Editing a minibinder against an AraC-type sugar-binding domain

The starting design is a 66-residue minibinder that lays two helices and a short strand against its target, an AraC-type arabinose-binding/dimerisation domain from Coprobacillaceae.

Target: MIQSFDLYSKNPNLNTDFPILILDVNHDYCIPKRSHFHELHWHDEIQIIYVLKGHITVSTLQQNITVHEKQAIFINSKVLHIIKDSVHGHYRTYLIPLNCLLF

Starting design: MARRRRRRALGGYVVFRPSKANRKRLLAALESADNPEEAARRIYREVGFELVDDEIMVVVFNLADD

Predicted structure:
């Protein structure tokens, strides 16, 4: 699958001591502050989202999945996705570089 | 022992292994709300992942008991 370079999202924490990006998003208020976190994009990190309250919808080219309170979603590296219907949700997202994973 | 290895050159595809025990570990890691850095460390240390070729996946896990 060929992904557009315009939709690539770079992890700003690469080359730091802790290269994992963690966002706490509550009613679309993102901590730490970050723009474009909902928009259609892809990245090299795997992504895990946990929904603490409410729900969100994650859409890919093949799937449209609502993630409810106390559910989690795994999104593989380089999968193009968008987060929708998140205004009523409180969720945390973890973007983990592959070189942090040990197999 | 050691997390030392010579990773094979994969295109970045990972499979989350969805066993009951692994889902429980993921839930426990994610619910460490007051220490999200520790949650992330538990995810990559304790949750089972597998490198594969040519697989793209999105998986939803119901972590609530049924």
């Amino acid at each position: 699958m060929i992904q557009s370079f315009d939709l690539y999202s770079k992890n700003p924490n690469l080359n730091t001591d802790f290269p994992i990006l963690i966002l706490d998003v509550n009613h679309d208020y993102c901590i730490p502050k970050r723009s474009h976190f909902h928009e259609l994009h892809w990245h090299d990190e795997i992504q895990i989202i946990y929904v603490l309250k409410g729900h969100i919808t994650v859409s890919t080219l093949q799937q449209n999945i609502t993630v409810h309170e106390k559910q989690a979603i795994f999104i593989n590296s380089k999968v193009l996705h968008i987060i929708k219907d998140s205004v009523h949700g409180h969720y945390r997202t973890y973007l983990i570089p592959l070189n942090c994973l040990l197999f | 022992m050691a997390r030392r290895r010579r990773r094979r050159a994969l295109g970045g595809y990972v499979v989350f292994r969805p066993s009951k025990a692994n889902r429980k570990r993921l839930l426990a890691a994610l619910e460490s709300a007051d220490n999200p850095e520790e949650a992330a460390r538990r995810i990559y240390r304790e949750v089972g992942f597998e490198l594969v070729d040519d697989e793209i996946m999105v998986v939803v896990f119901n972590l609530a008991d049924d």

The helices cover a hydrophobic patch that includes the target's Ile20, Ile48, Tyr50 and Tyr94, while the strand forms backbone hydrogen bonds with target Ala72 and Phe74. All structures and binding effects here are computed predictions, not laboratory measurements. Each mutant edits the incumbent, the best binder so far.

Mutant 1. Once Ala40→Tyr, Phe49→Met and Leu63→Gln are introduced, the predicted interaction weakens sharply. No reliable pose emerges. In the incumbent's second helix, Ala40 sits against target Ile20 and Tyr94, where tyrosine may not fit, and Phe49 lies in a hydrophobic cluster around target Phe74.

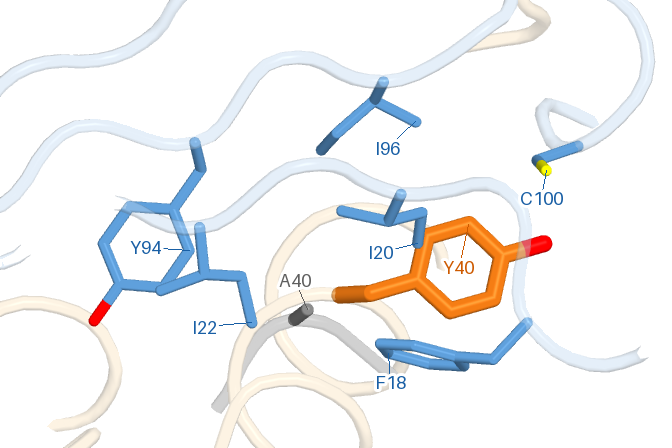
Ala40→Tyr, overlaid on the earlier pose near target Ile20 and Tyr94, with the old side chain gray, the new one orange and target residues blue. In every panel, a dashed line is a polar contact in that particular model; the discussion ignores those that don't recur across predictions.

Mutant 2. The variant with Leu27→Phe, Leu30→Met, Phe49→Gln and Glu50→Asp is predicted to be strongly detrimental. Its placement is uncertain. Both first-helix leucines had touched target Tyr50, and polar glutamine seems ill suited to Phe49's oily surroundings, but no single edit can be blamed.

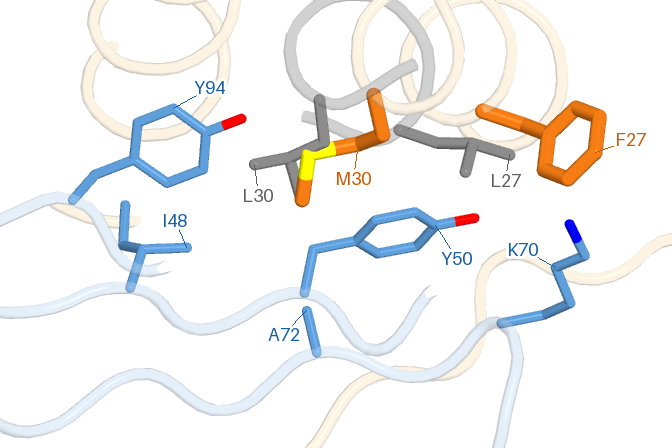
Leu30→Met and Leu27→Phe near target Ile48, Tyr50 and Tyr94.

Mutant 3. For the Ala40→Ser, Ile43→Leu variant, predicted binding strength shrinks. Both residues keep their partners, and Leu43 adds target Tyr94, though binder Arg41 loses target Phe18. Serine's hydroxyl may be unwelcome beside target Ile20.

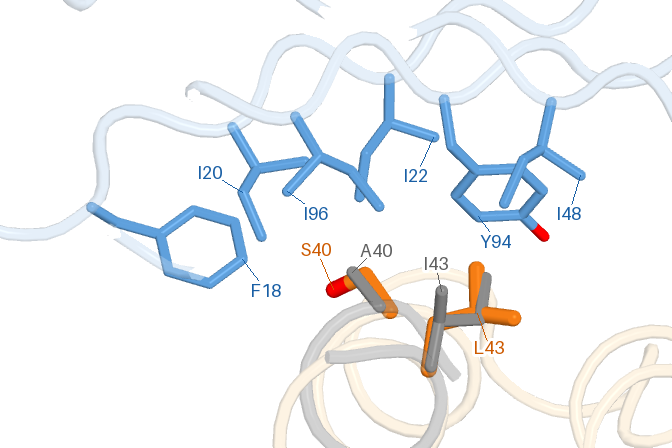
Ala40→Ser and Ile43→Leu among target Ile20, Ile48, Tyr94 and Ile96.

Mutant 4. With Phe16→Leu, Ile43→Gln and Ile56→Leu, the modelled interaction weakens greatly. The binder finds no dependable position. Ile43 had nestled against target Ile48 and Ile96, a plausibly costly place for an amide, while loop residues Phe16 and Ile56 had touched target Phe74 and Val79.

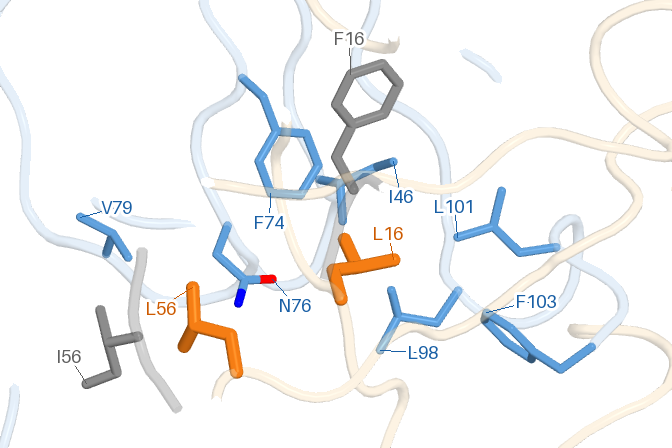
Ile56→Leu and Phe16→Leu, overlaid on the earlier pose near target Val79 and Phe74.

Mutant 5. For Arg7→Met, Leu27→Ala, Pro36→Lys and Glu37→Ala, the computed verdict is heavily unfavorable. No trustworthy pose shows why. The original residues had hydrogen-bonded to the target's Leu98 backbone and leaned on its Tyr50, Ile22 and Phe18, respectively, so several supports may go at once.

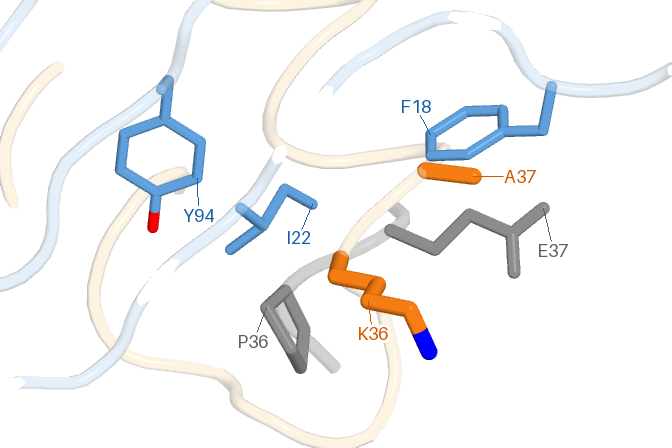
Pro36→Lys and Glu37→Ala, overlaid on the earlier pose near target Ile22 and Phe18.

Mutant 6. For the variant with Leu10→Val, Leu30→Phe, Arg41→Gln and Asn62→Glu, predicted binding strength grows. Phe30 keeps leucine's partners, target Ile48, Tyr50 and Tyr94, and adds Ala72, suggesting that a ring fills this patch better. Glu62 hydrogen-bonds to target Gln71, which asparagine only grazed. Val10's backbone bonds to target Gln63, while Gln41 eases off target Phe18. The pose also shifts, bringing a salt bridge between binder Glu31 and target Lys70, so credit cannot be divided. This becomes the incumbent.

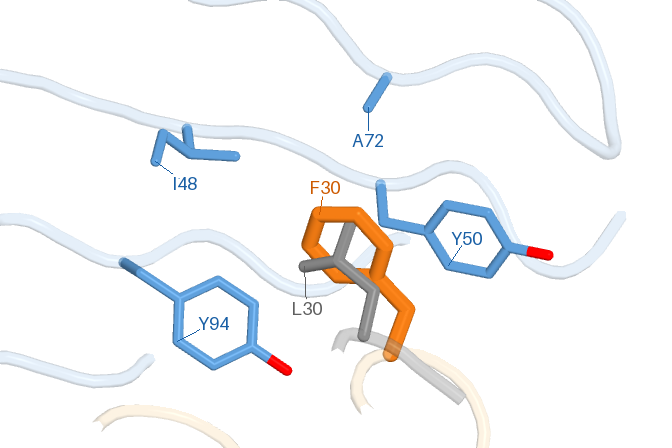
Leu30→Phe among target Ile48, Tyr50, Ala72 and Tyr94.

Mutant 7. Once Tyr13→Ile, Met57→Phe, Val59→Ile and Glu62→Asn are introduced, the predicted interaction weakens. The first three keep their contacts, and Phe57 adds target Gln62. The shorter Asn62 loses the hydrogen bond to target Gln71, a plausible cause.

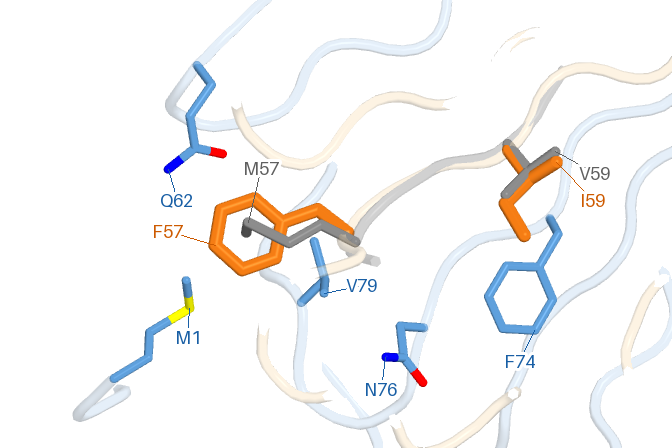
Met57→Phe and Val59→Ile near target Gln62, Phe74, Asn76 and Val79.

Mutant 8. The Tyr13→Val, Val58→Thr, Phe61→Tyr variant is predicted to be very detrimental. Its pose is unresolved. Tyr13 had covered target Gln63 and Ile65, while strand residues Val58 and Phe61 had met target Ile73 and Ala72. New hydroxyls may suit those nonpolar spots poorly.

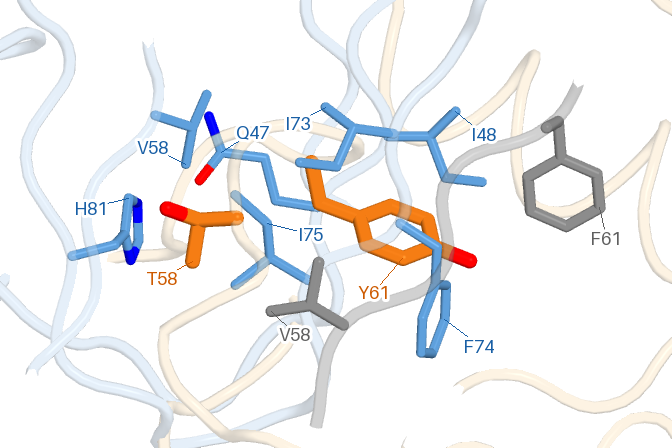
Phe61→Tyr and Val58→Thr, overlaid on the earlier pose near target Ile73 and Phe74.

Mutant 9. For the Ile56→Gln, Met57→Gln variant, computed binding strength grows. Both loop residues keep their backbone hydrogen bonds to target Asn76, and Gln57 still touches target Val79. Elsewhere, binder Tyr44 gains a hydrogen bond to the target's Leu101 backbone. Local contacts don't explain the gain, though this loop evidently accepts polar side chains. Both edits carry forward.

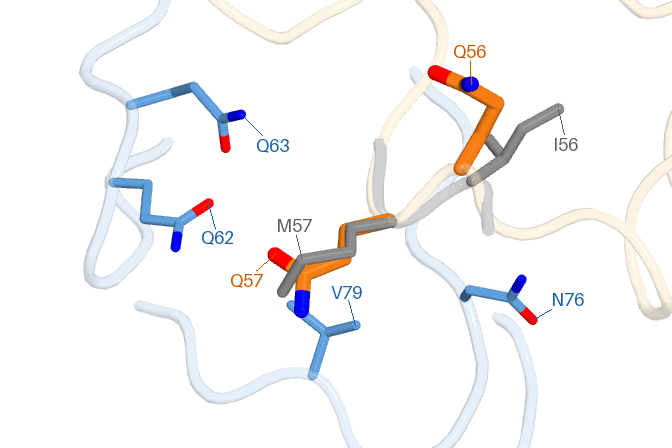
Met57→Gln and Ile56→Gln beside target Asn76 and Val79.

Mutant 10. After Ala33→Glu, Gly48→Arg and Asp65→Glu, the predicted interaction weakens markedly. Glu33 only brushes target Arg92, and the other two make no lasting contact. The pose shifts, pulling binder Tyr13 off target Gln63 and Ile65, and binder Leu27 off target Tyr50, which may matter more.

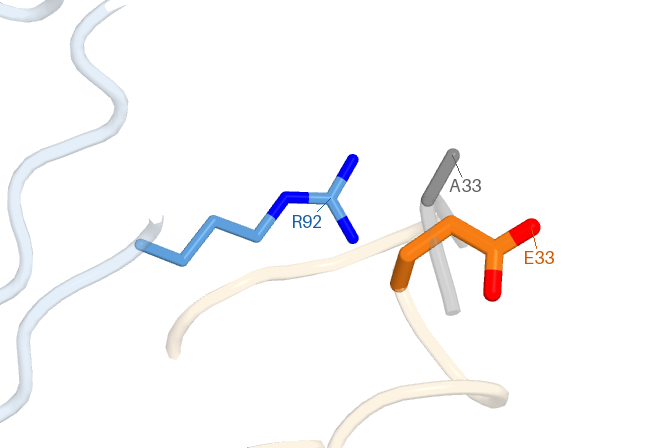
Ala33→Glu beside target Arg92.

Mutant 11. For Glu31→Met, Glu37→Ala and Val58→Met, the computed verdict is severely detrimental. The binder cannot be placed with confidence. Methionine cannot reproduce Glu31's salt bridge to target Lys70 or its hydrogen bond to target Tyr50. Packing by Glu37 on target Phe18, and by Val58 on target Ile65 and Ile75, may also suffer.

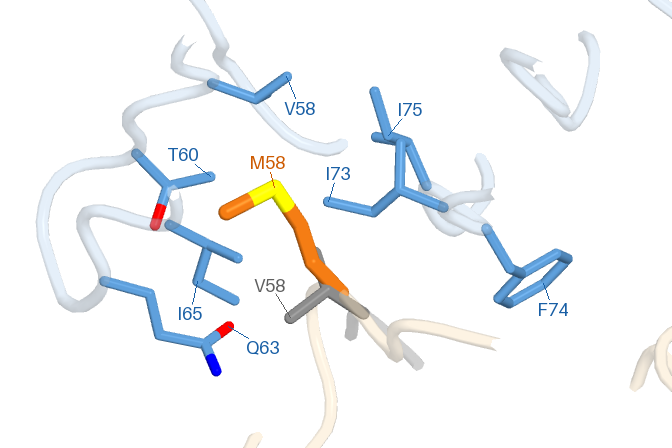
Val58→Met near target Ile65, Ile73 and Ile75.

Mutant 12. For the Tyr13→Pro, Ala33→Glu, Glu37→Arg variant, predicted binding strength grows. Pro13 keeps target Ile65 but gives up Gln63. Glu33, where alanine had no steady partner, forms a salt bridge with target Arg92. Arg37 still rests on target Phe18 and adds a bridge to Asp17. Charge matching is a likely reason, although Glu33 made no such bridge in mutant 10, so context matters. All three edits join the incumbent.

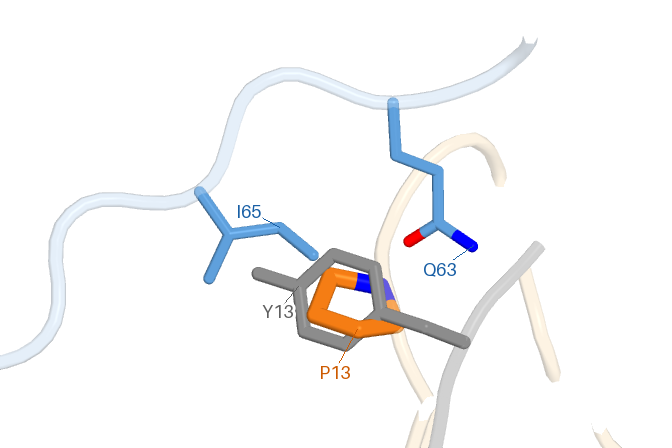
Tyr13→Pro beside target Gln63 and Ile65.

Mutant 13. Once Leu27→Tyr, Arg45→Tyr and Asp54→Glu are in place, the modelled interaction weakens. Tyr27 keeps target Tyr50 and adds Lys70, and Glu54 gains a backbone hydrogen bond to target Asn76. Tyr45, however, loses arginine's hydrogen bond and packing with target Phe103, perhaps outweighing those gains.

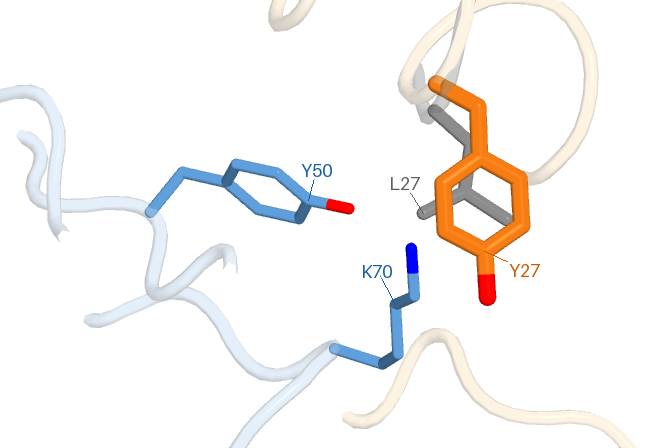
Leu27→Tyr beside target Tyr50 and Lys70.

Mutant 14. The Phe16→Trp, Gly48→Arg, Val52→Arg variant is predicted to be beneficial. None of the new residues touches the target steadily, and Val52's contact with target Leu98 disappears. Binder Phe61 does gain target Phe74, but the contacts leave the result largely unexplained. These edits are kept, including the Arg48 also tried in mutant 10.

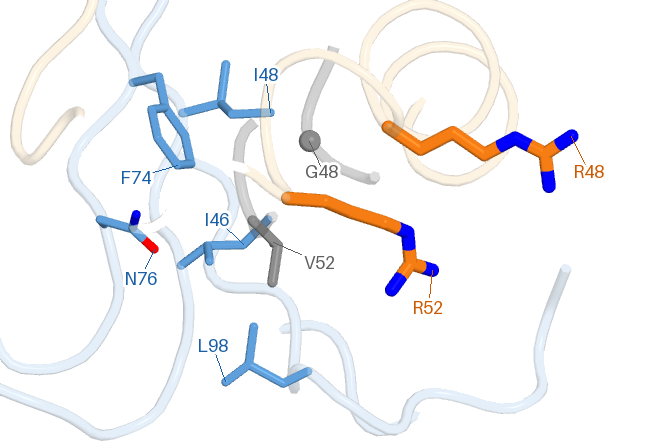
Val52→Arg and Gly48→Arg, shown with target Ile46, Phe74 and Leu98.

Mutant 15. For the Arg37→Val, Gln56→Asp variant, predicted binding strength shrinks steeply. Val37 touches target Ile20 but abandons both Phe18 and the Asp17 salt bridge, while Asp56 loses the backbone bond to target Asn76. Either loss could be responsible.

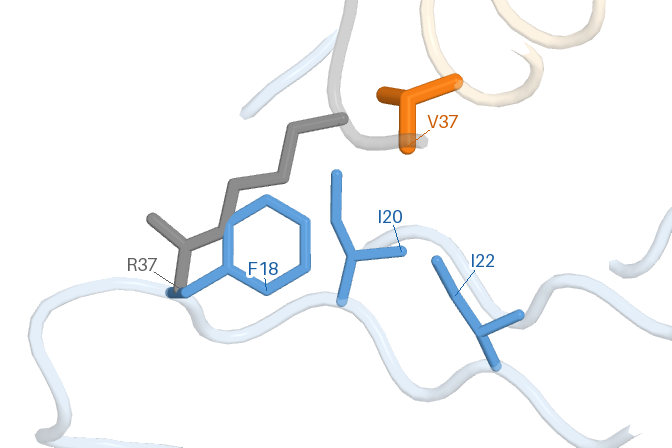
Arg37→Val near target Phe18, Ile20 and Ile22, with the old binder overlaid on the new pose.

Mutant 16. With Leu51→Tyr and Glu62→Asp, the predicted interaction weakens. Tyr51, in the second helix, keeps target Phe74 but loses Ile46. Asp62 misses the hydrogen bond to target Gln71, as asparagine did, suggesting that glutamate's extra length matters.

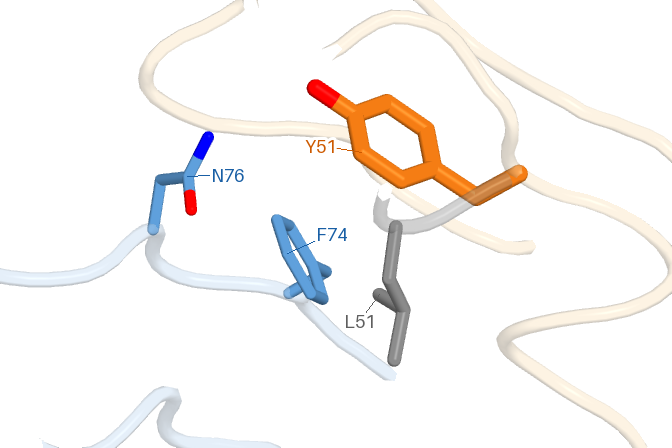
Leu51→Tyr near target Phe74 and Asn76, with the old binder overlaid on the new pose.

The overall best is mutant 14, which also carries the edits of mutants 6, 9 and 12. It is predicted to bind far better than the start, with a confidently modelled interface.

Final design: MARRRRRRAVGGPVVWRPSKANRKRLLAAFESEDNPREAAQRIYREVRFELRDDEQQVVVFELADD

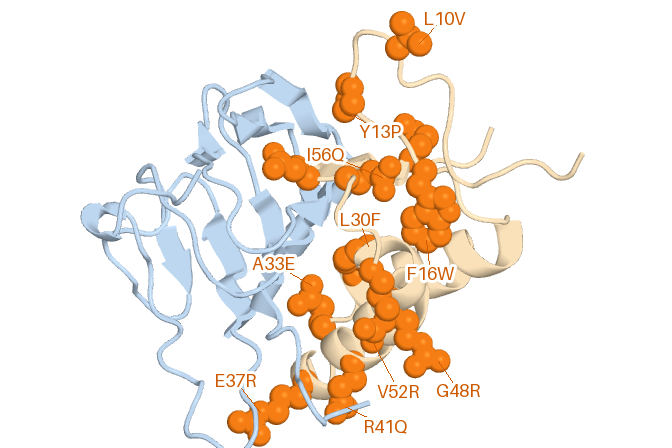
The final complex, with the target pale blue, the binder pale orange and side chains that differ from the start as orange spheres.

Because edits came in groups, the lessons for single positions are inferences. The predictions favor a hydrophobic center: phenylalanine at binder position 30 against target Ile48, Tyr50 and Tyr94, supported by the binder's Leu27, a small Ala40, Ile43, Tyr44 and Leu51. Alongside it, they favor a nonpolar stretch from binder Val58 to Phe61, whose backbone pairs with target Phe74 and Ala72, preceded by glutamines whose backbones hold target Asn76.

Around that center, the predictions favor long, complementary side chains: binder Glu31 for target Lys70, Glu33 for Arg92, Arg37 for Asp17 and Phe18, and Glu62 for Gln71. They argue against shortening binder residues 37 or 62, replacing Glu31 with a nonpolar residue, enlarging Ala40, or putting polar groups at binder positions 40, 43 and 58.